The target is a bacterial GIY-YIG domain-containing protein.

Target sequence: MFFTYILKSVKDNKLYIGYTSDLRKRLKEHNSGLVKSTRPRKPLILVYYEAYASKQDAVKREHNLKLQAKALSQLKNRIKSSLEA

Starting antibody Fv, numbered sequentially along each chain: VH: QVQLVQSGAEVKKPGASVKVSCKASGYTSKYYLINWMRQAPGQGLEWMGWILLANGKTTYADKFQGRVTFTLDTSISTAYMELSRLRSDDTAVYYCARSRAYPKLGILDYWGQGTLVTVSS VL: DVVMTQSPLSLPVTLGQPASISCRSSQSLLNFQGLNSLHWYLQKPGQSPQLLIYLGSYRFSGVPDRFSGSGSGTDFTLKISRVEAEDVGVYYCMQSIQEPYTFGQGTKLEIK

Computed backbone of the complex, before any changes:
């Protein structure tokens, strides 16, 4: 399975959107400071993920969430409690 | 500012019950748990459980199961802890503290001022 | 239940000198998100506990930078780089990896 996921930074309250084939390993990498882009933003909290059988579908979803304001806005409305917690 | 204000000190006899209040202000309470702890004189801290402010769901530590009840009055943003069948070893300062309901990380960021409950024969 | 063990239990310190408090858990406190479910509190005389450090190493709002937390898994350390008079009190570590949440025995810091 391949995952498109969203983290929220406790430090800056902003989101990070990513993809991975191993979600548990990737979360540990982020919070261990092994991912350069999120290292200064620790700690990061998983607030949402989607699973796909195809790598291409997970990567496409990640791309769409990063670049299409409507796609991200609609998702935020669905997970409002998770983002606000 | 976030504030948790507890009810005043109480003196009880063995076998009685006590109900301590914890009034929350300065934040949106539905996203938080109210946790209850106690501290016997000269002793460490002991977690008793929590109540979810959104819907009143509770968890109790096994040690207190059957003797403690957490309740809410959402109209005044107040959580309650009631401890029944009091014994002398229930003499302690009782604290409320909040944590986020999700993600549930158990970070007790703001605490009430404490409520001394004295149980004497 | 997760057992939390602090050392030392009594810590006399000269003003301006460093202090270090150890906390060990009976099992790993690393959660599935890669976060250490370990928090440090200070209880000053006559006061309620206050959060100092959360998730092993993050200073809570308003906590001076002379306080630092480190460690992972089962072994954690709280350090004070230069002890001040206002630092007197009992320090507790607490785990939240599972319920019931459990505290260490406390470390009483005193100025000698």
């Amino acid at each position: 399975m391949f995952f498109t996921y969203i983290l929220k930074s406790v430090k800056d309250n902003k989101l990070y959107i990513g993809y991975t084939s191993d979600l548990r390993k990737r979360l540990k990498e982020h919070n261990s400071g092994l991912v350069k882009s999120t290292r200064p933003r620790k700690p990061l909290i998983l607030v949402y993920y989607e699973a796909y059988a195809s790598k291409q579908d997970a990567v496409k979803r990640e791309h769409n969430l990063k670049l299409q304001a409507k796609a991200l806005s609609q998702l935020k409305n669905r997970i409002k409690s998770s983002l606000e917690a | 500012q976030v504030q948790l204000v507890q009810s005043g000190a109480e003196v009880k006899k063995p076998g009685a019950s006590v109900k301590v209040s914890c009034k929350a202000s300065g934040y949106t309470s539905k996203y938080y748990l109210i946790n209850w702890m106690r501290q016997a004189p000269g002793q460490g801290l002991e977690w008793m459980g929590w109540i979810l402010l959104a819907n009143g769901k509770t968890t109790y530590a096994d040690k207190f199961q059957g003797r403690v009840t957490f309740t809410l009055d959402t109209s005044i943003s107040t959580a309650y802890m009631e401890l029944s069948r009091l014994r002398s070893d229930d003499t302690a300062v009782y604290y409320c503290a909040r944590s986020r309901a999700y993600p549930k990380l158990g970070i007790l960021d703001y605490w009430g001022q404490g409520t001394l409950v004295t149980v004497s024969s | 239940d997760v057992v939390m063990t602090q050392s030392p239990l009594s810590l006399p310190v000269t003003l301006g000198q460093p202090a270090s408090i150890s906390c060990r858990s009976s099992q790993s406190l690393l959660n599935f998100q890669g976060l250490n479910s370990l928090h440090w509190y200070l209880q000053k005389p006559g006061q309620s506990p206050q959060l100092l450090i959360y998730l092993g190493s993050y200073r809570f709002s308003g906590v001076p930078d002379r306080f630092s937390g480190s460690g992972s898994g089962t072994d954690f350390t709280l350090k004070i780089s230069r002890v001040e008079a206002e630092d007197v009190g009992v320090y507790y570590c607490m785990q939240s990896i599972q319920e019931p949440y459990t505290f260490g025995q406390g470390t009483k810091l005193e100025i000698k």

All structures and effects described here are computed predictions, and none has been confirmed by experiment.

Step 1 is heavy-chain Y102I, which is predicted to strengthen binding and is kept. In CDR-H3, the tyrosine hydrogen-bonds to the backbone of target L46 and rests against target S82 and A85. Isoleucine retains only the A85 contact, while heavy-chain L105 takes over from heavy-chain P103 against target I45. Since direct contacts are lost, the gain may come from the loop settling better around a smaller side chain.

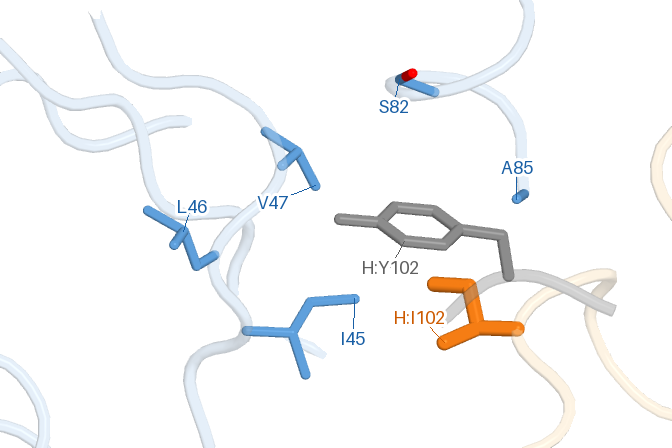
Heavy-chain Y102I, with the old side chain in gray, the new one in orange, and target I45, L46, V47, S82 and A85 in blue. These views use one predicted model apiece and draw its polar contacts as dashes; the text goes by what most predictions agree on, which may be fewer bonds.

Step 2 adds light-chain Q33G, and predicted affinity increases, so it carries forward too. This CDR-L1 glutamine lies against target I45 and hydrogen-bonds to the backbone of target L46. Glycine gives up those contacts but preserves the backbone hydrogen bond to target N31. Next door, light-chain F32 now reaches target L23, while heavy-chain R100 loses a hydrogen bond to target N13. Removing the side chain plausibly lets the neighboring ring sit more snugly.

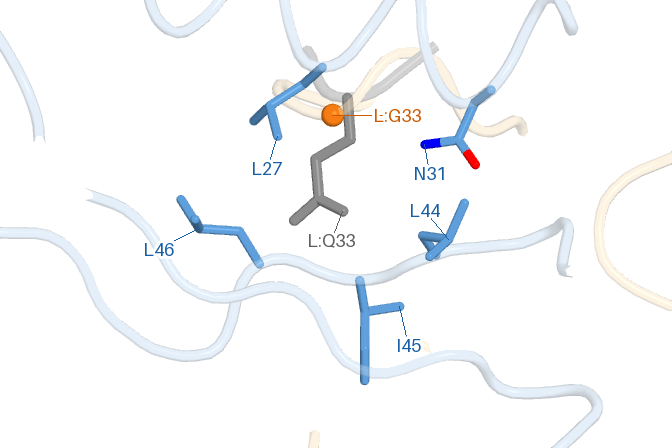
Light-chain Q33G beside target L27, N31, L44, I45 and L46.

In step 3, heavy-chain A101S leaves predicted affinity about the same and is not kept. The CDR-H3 alanine only grazes target A85, and serine brushes target S81 and A85 just as lightly. The added hydroxyl appears to find no useful partner at this edge of the site.

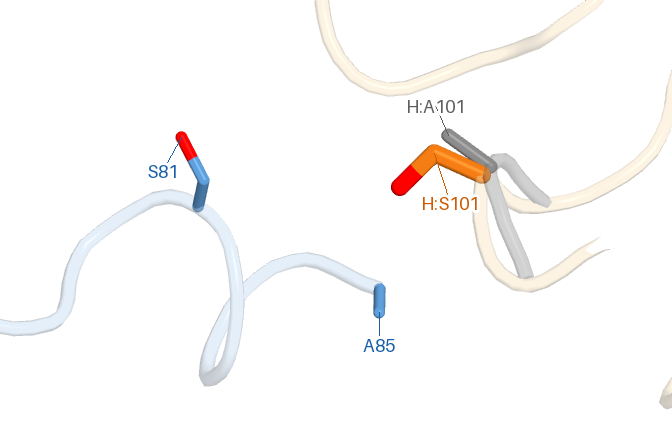
Heavy-chain A101S near target S81 and A85.

Step 4, light-chain F32R, is expected to hurt, and phenylalanine stays. Its ring sits among target L23, R24, L27 and L46, a largely hydrophobic patch where a helix meets a strand. Arginine loses that packing and brings a positive charge close to target R24, both likely costs. Heavy-chain R100 regains its hydrogen bond to target N13, but this does not compensate.

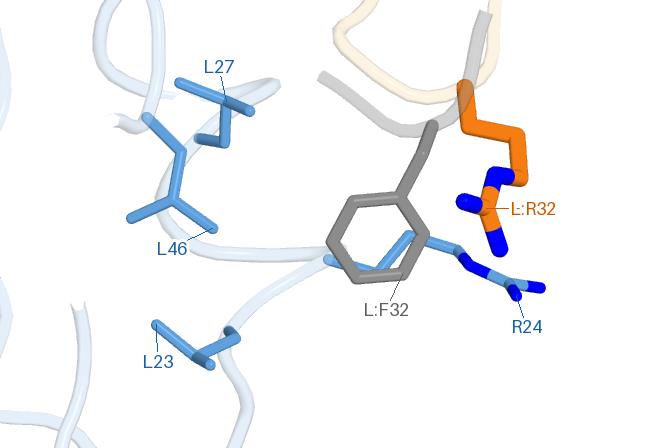
Light-chain F32R with target L23, R24, L27 and L46.

With light-chain L35S in step 5, the design is far less likely to bind, by the model, and the mutation is dropped. The CDR-L1 leucine lies against target N31 and P43. With serine there is no reliable placement from which to read new contacts. A small polar group probably cannot replace the nonpolar surface that leucine presents here.

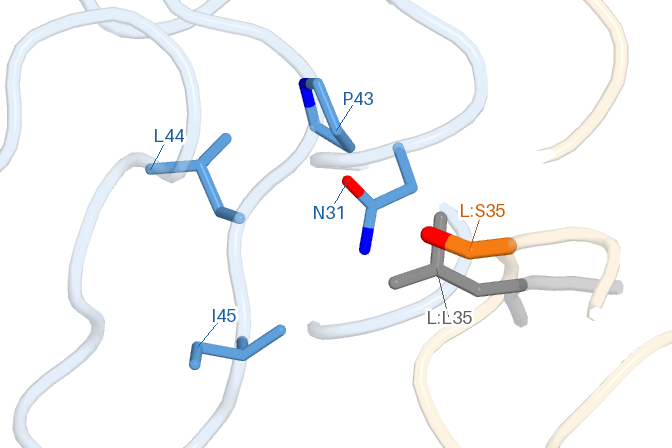
Light-chain L35S with target N31, P43, L44 and I45.

Step 6 makes heavy-chain I102H, which is expected to help and gives the best design so far. Isoleucine rests on target A85, whereas histidine makes only glancing contact with the target strand at I45 and L46. A compact polar ring may suit the exposed strand backbone, but such faint contacts do not really explain the gain.

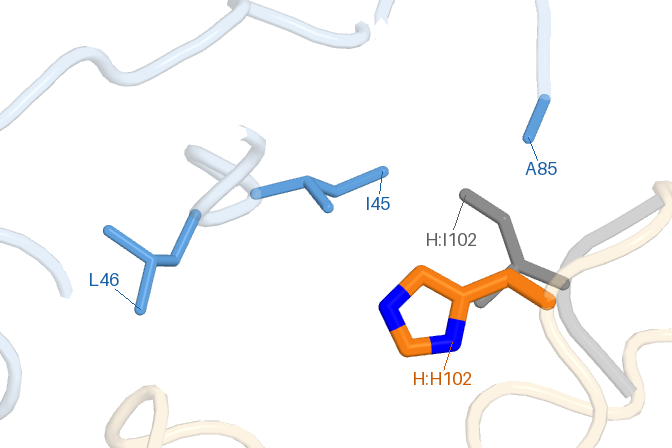
Heavy-chain I102H beside target I45, L46 and A85.

Step 7 tries light-chain G33F. Predicted affinity decreases, so glycine remains. Phenylalanine keeps the backbone hydrogen bond to target N31 and adds packing against target I45 and L46, but light-chain F32 loses its hold on target L23 and L46. Like the earlier glutamine, a large side chain here seems to make its own contacts at the expense of a more valuable neighbor.

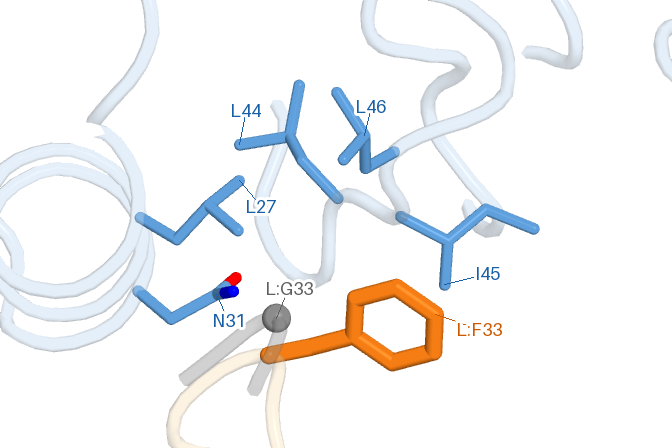
Light-chain G33F among target L27, N31, L44, I45 and L46.

Step 8 repeats heavy-chain A101S, now beside heavy-chain H102, and predicted binding is essentially unchanged. Alanine and serine both just skim target A85. The neighboring histidine gains packing against that same residue with no clear benefit, and the best design so far keeps its alanine.

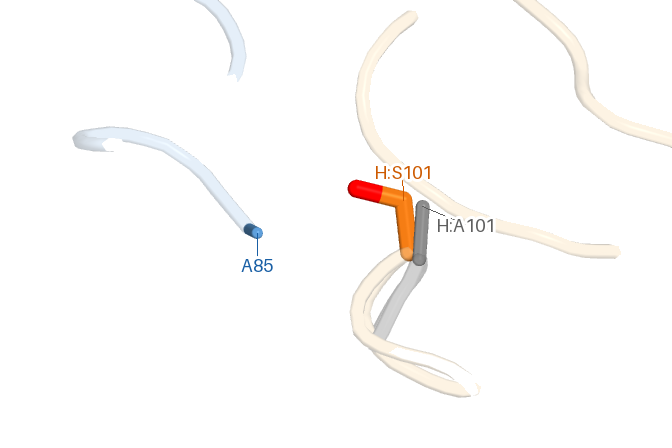
Heavy-chain A101S next to target A85.

In step 9, light-chain Y58P is expected neither to help nor to hurt, and it is not adopted. The CDR-L2 tyrosine covers K42 and P43 in a target loop, while proline touches only P43. This suggests that the aromatic ring and its contact with target K42 are dispensable, at least when proline takes their place.

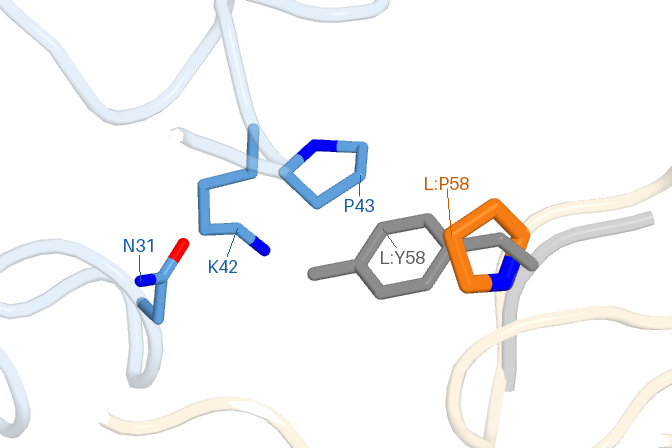
Light-chain Y58P near target N31, K42 and P43.

Step 10, heavy-chain Y31H, is predicted to weaken binding and is set aside. The CDR-H1 tyrosine lies along the target's C-terminal helix at S81 and E84. Histidine stays against E84 and forms a hydrogen bond to it, but loses the S81 contact. The broader ring may be worth more than that hydrogen bond, which has to compete with water.

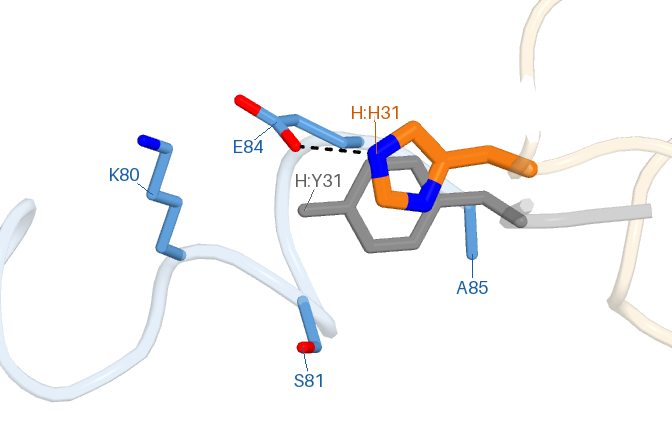
Heavy-chain Y31H alongside target K80, S81, E84 and A85.

Step 11 introduces light-chain L55D, and predicted affinity decreases sharply, so leucine is retained. This CDR-L2 leucine sits against target P43. Aspartate has no stable contact with the target, and light-chain Y54 also comes away from target V10. A carboxylate is costly to strip of water and a proline ring offers it nothing in return, which probably accounts for much of the loss.

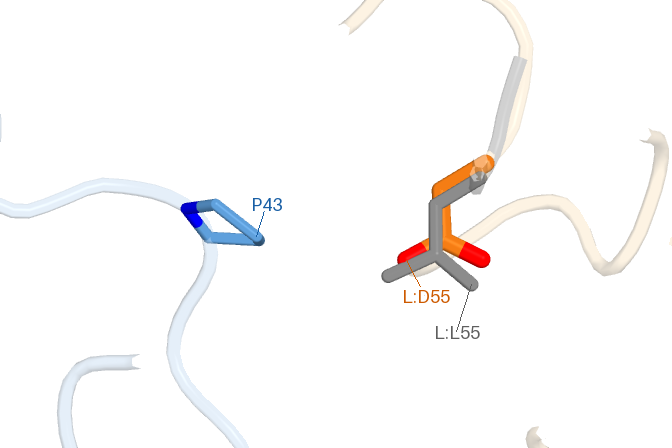
Light-chain L55D with target P43.

In step 12, light-chain F32Y makes the design less likely to bind, by the model, and is discarded. Phenylalanine contacts target L23, R24, L27 and L46, but tyrosine holds on to L27 alone. The side chains differ only by a hydroxyl, so the patch appears to lack either the room or a polar partner for that group.

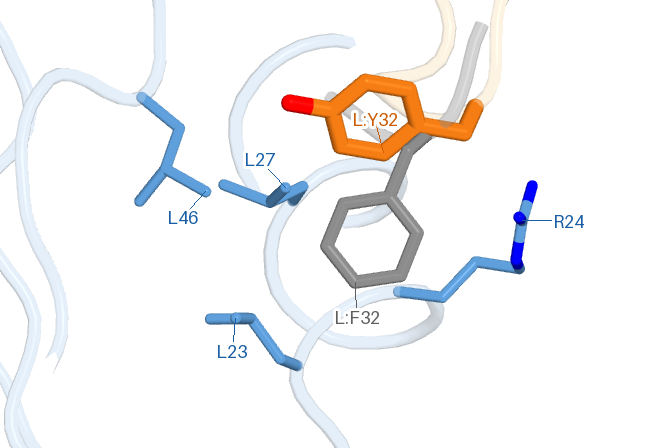
Light-chain F32Y beside target L23, R24, L27 and L46.

Step 13 combines heavy-chain A101S+K104G. The pair is predicted to strengthen binding, and both mutations enter the best design so far. Serine grazes target A85 as alanine does, and neither lysine nor glycine has a lasting target contact. The change shows up at heavy-chain H102, which now nestles against target I45 and A85 and hydrogen-bonds to the backbone of target L46. Light-chain Y54 meanwhile loses contact with target V10.

Because A101S alone is neutral on the same background, the gain points to K104G, by itself or together with the serine. Glycine may let CDR-H3 bend in a way that brings the histidine onto the target strand.

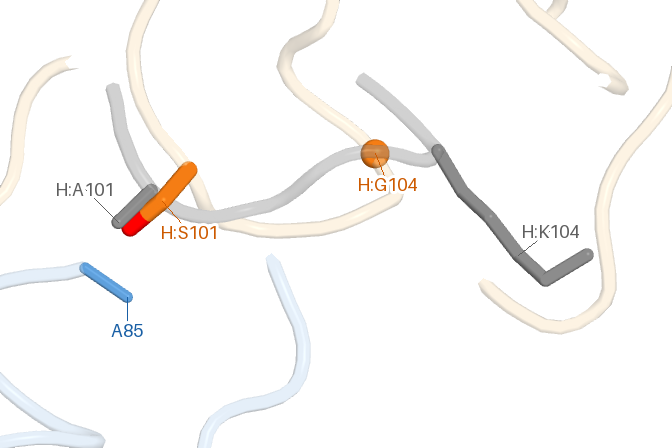
Heavy-chain A101S+K104G with target A85.

Step 14 is light-chain F32T, which is expected to hurt badly and is not kept. Where the ring packs against target L23, R24, L27 and L46, threonine only brushes R24 and L27. Light-chain L30 also loses its contact with target K28, and new packing of light-chain L35 and Y54 on target P43 does not make up the difference. Threonine is probably too short and polar to cover the patch.

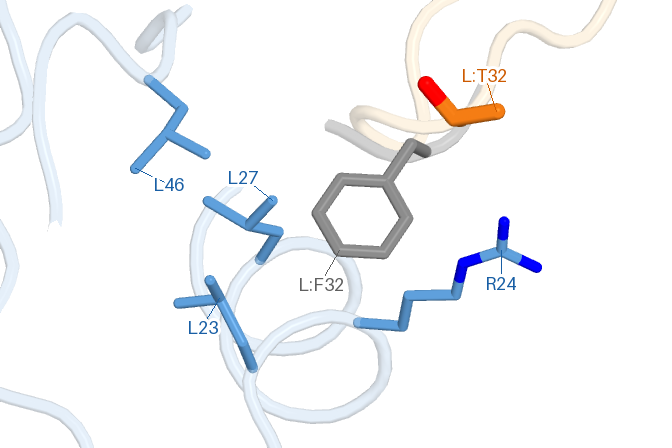
Light-chain F32T near target L23, R24, L27 and L46.

With heavy-chain R100M in step 15, predicted affinity decreases, and arginine stays. The CDR-H3 arginine rests on target A85 and hydrogen-bonds to its backbone, although it lies near the like-charged target K8. Methionine keeps the packing and removes that charge pairing, and light-chain Y54 regains target V10. The lost hydrogen bond at the end of the target chain seems to outweigh these changes.

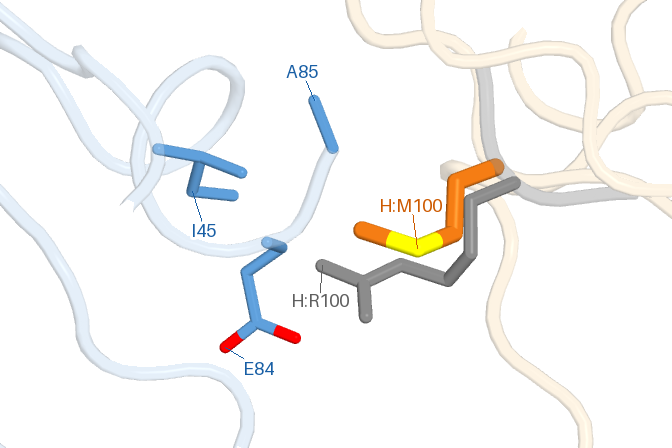
Heavy-chain R100M with target I45, E84 and A85.

Step 16 pairs light-chain F32H+Y58D, which is predicted to weaken binding greatly, so neither carries forward. Histidine exchanges the phenylalanine's broad hydrophobic packing for a hydrogen bond to target R24. Aspartate scarcely reaches target K42 and P43, which the tyrosine covers, while light-chain Y54 gains contact with P43. The loss fits the other replacements of light-chain F32, but an acid near the target proline could also contribute, and the effects cannot be separated.

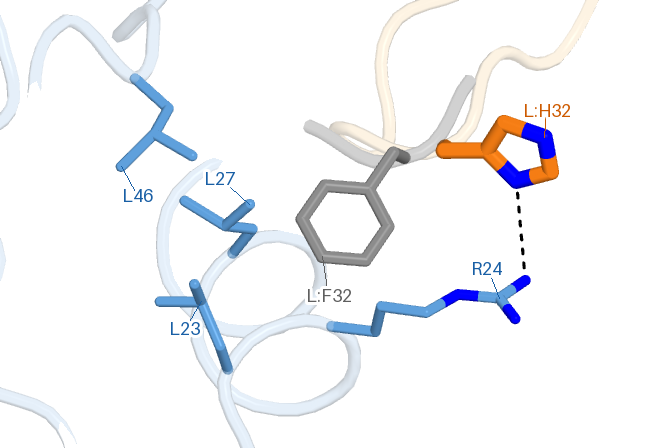
Light-chain F32H, one mutation of the pair, with target L23, R24, L27 and L46.

Step 17 joins heavy-chain H102V + light-chain Y58A. By the model, this design is much less likely to bind, and both mutations are dropped. Valine keeps the histidine's contact with target A85 but loses target I45 and the hydrogen bond to the L46 backbone. Alanine retains target P43 and gives up K42. The tolerance of light-chain Y58P makes valine the likelier cause, though alanine is not proline and neither mutation is tested alone.

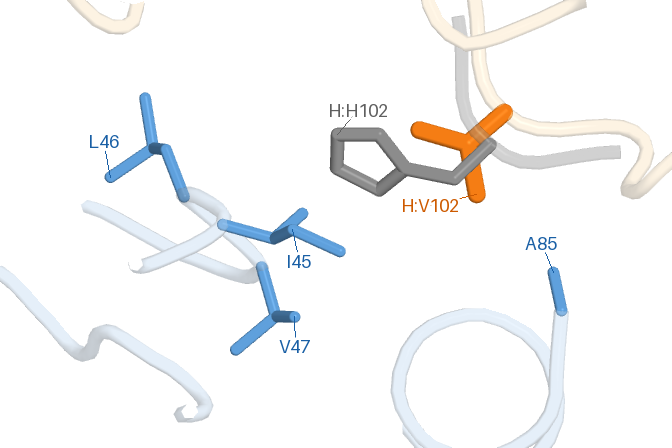
Heavy-chain H102V, one mutation of the pair, with target I45, L46, V47 and A85.

The best design overall is that of step 13, with heavy-chain A101S+Y102H+K104G and light-chain Q33G relative to the start. It is predicted to bind far better than the starting design, and its interface is modelled with confidence.

Final sequence: VH: QVQLVQSGAEVKKPGASVKVSCKASGYTSKYYLINWMRQAPGQGLEWMGWILLANGKTTYADKFQGRVTFTLDTSISTAYMELSRLRSDDTAVYYCARSRSHPGLGILDYWGQGTLVTVSS VL: DVVMTQSPLSLPVTLGQPASISCRSSQSLLNFGGLNSLHWYLQKPGQSPQLLIYLGSYRFSGVPDRFSGSGSGTDFTLKISRVEAEDVGVYYCMQSIQEPYTFGQGTKLEIK

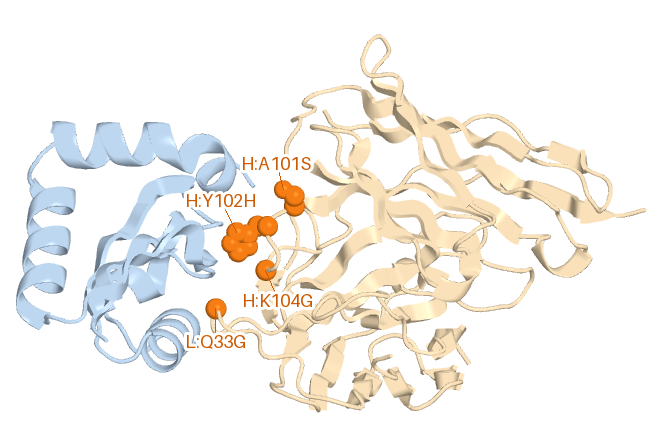
The whole final complex, with the target in pale blue, the binder in pale orange and the side chains that differ from the start as orange spheres.

Against this target, the predictions favor nonpolar packing from the light chain. Light-chain F32 suits the patch of target L23, R24, L27 and L46, where arginine, threonine and even tyrosine fare worse. Light-chain G33 appears to leave that ring room while its backbone bonds to target N31. Leucines are favored at light-chain 35 and 55, against target N31 and P43 respectively, and serine at the former or aspartate at the latter carries a large predicted cost. Light-chain 58 accepts proline as well as tyrosine.

From the heavy chain, the predictions favor hydrogen bonds to the target's backbone, with R100 reaching target A85 and H102 reaching target L46. Glycine at heavy-chain 104, tested only alongside S101, seems to help position the histidine. Heavy-chain L105 adds packing on target I45, and tyrosine is preferred to histidine at heavy-chain 31, against target S81 and E84. The changes to avoid, by the model, are polar or charged groups at the main hydrophobic contacts, bulk at light-chain 33, and swaps that gain a hydrogen bond by giving up broad packing.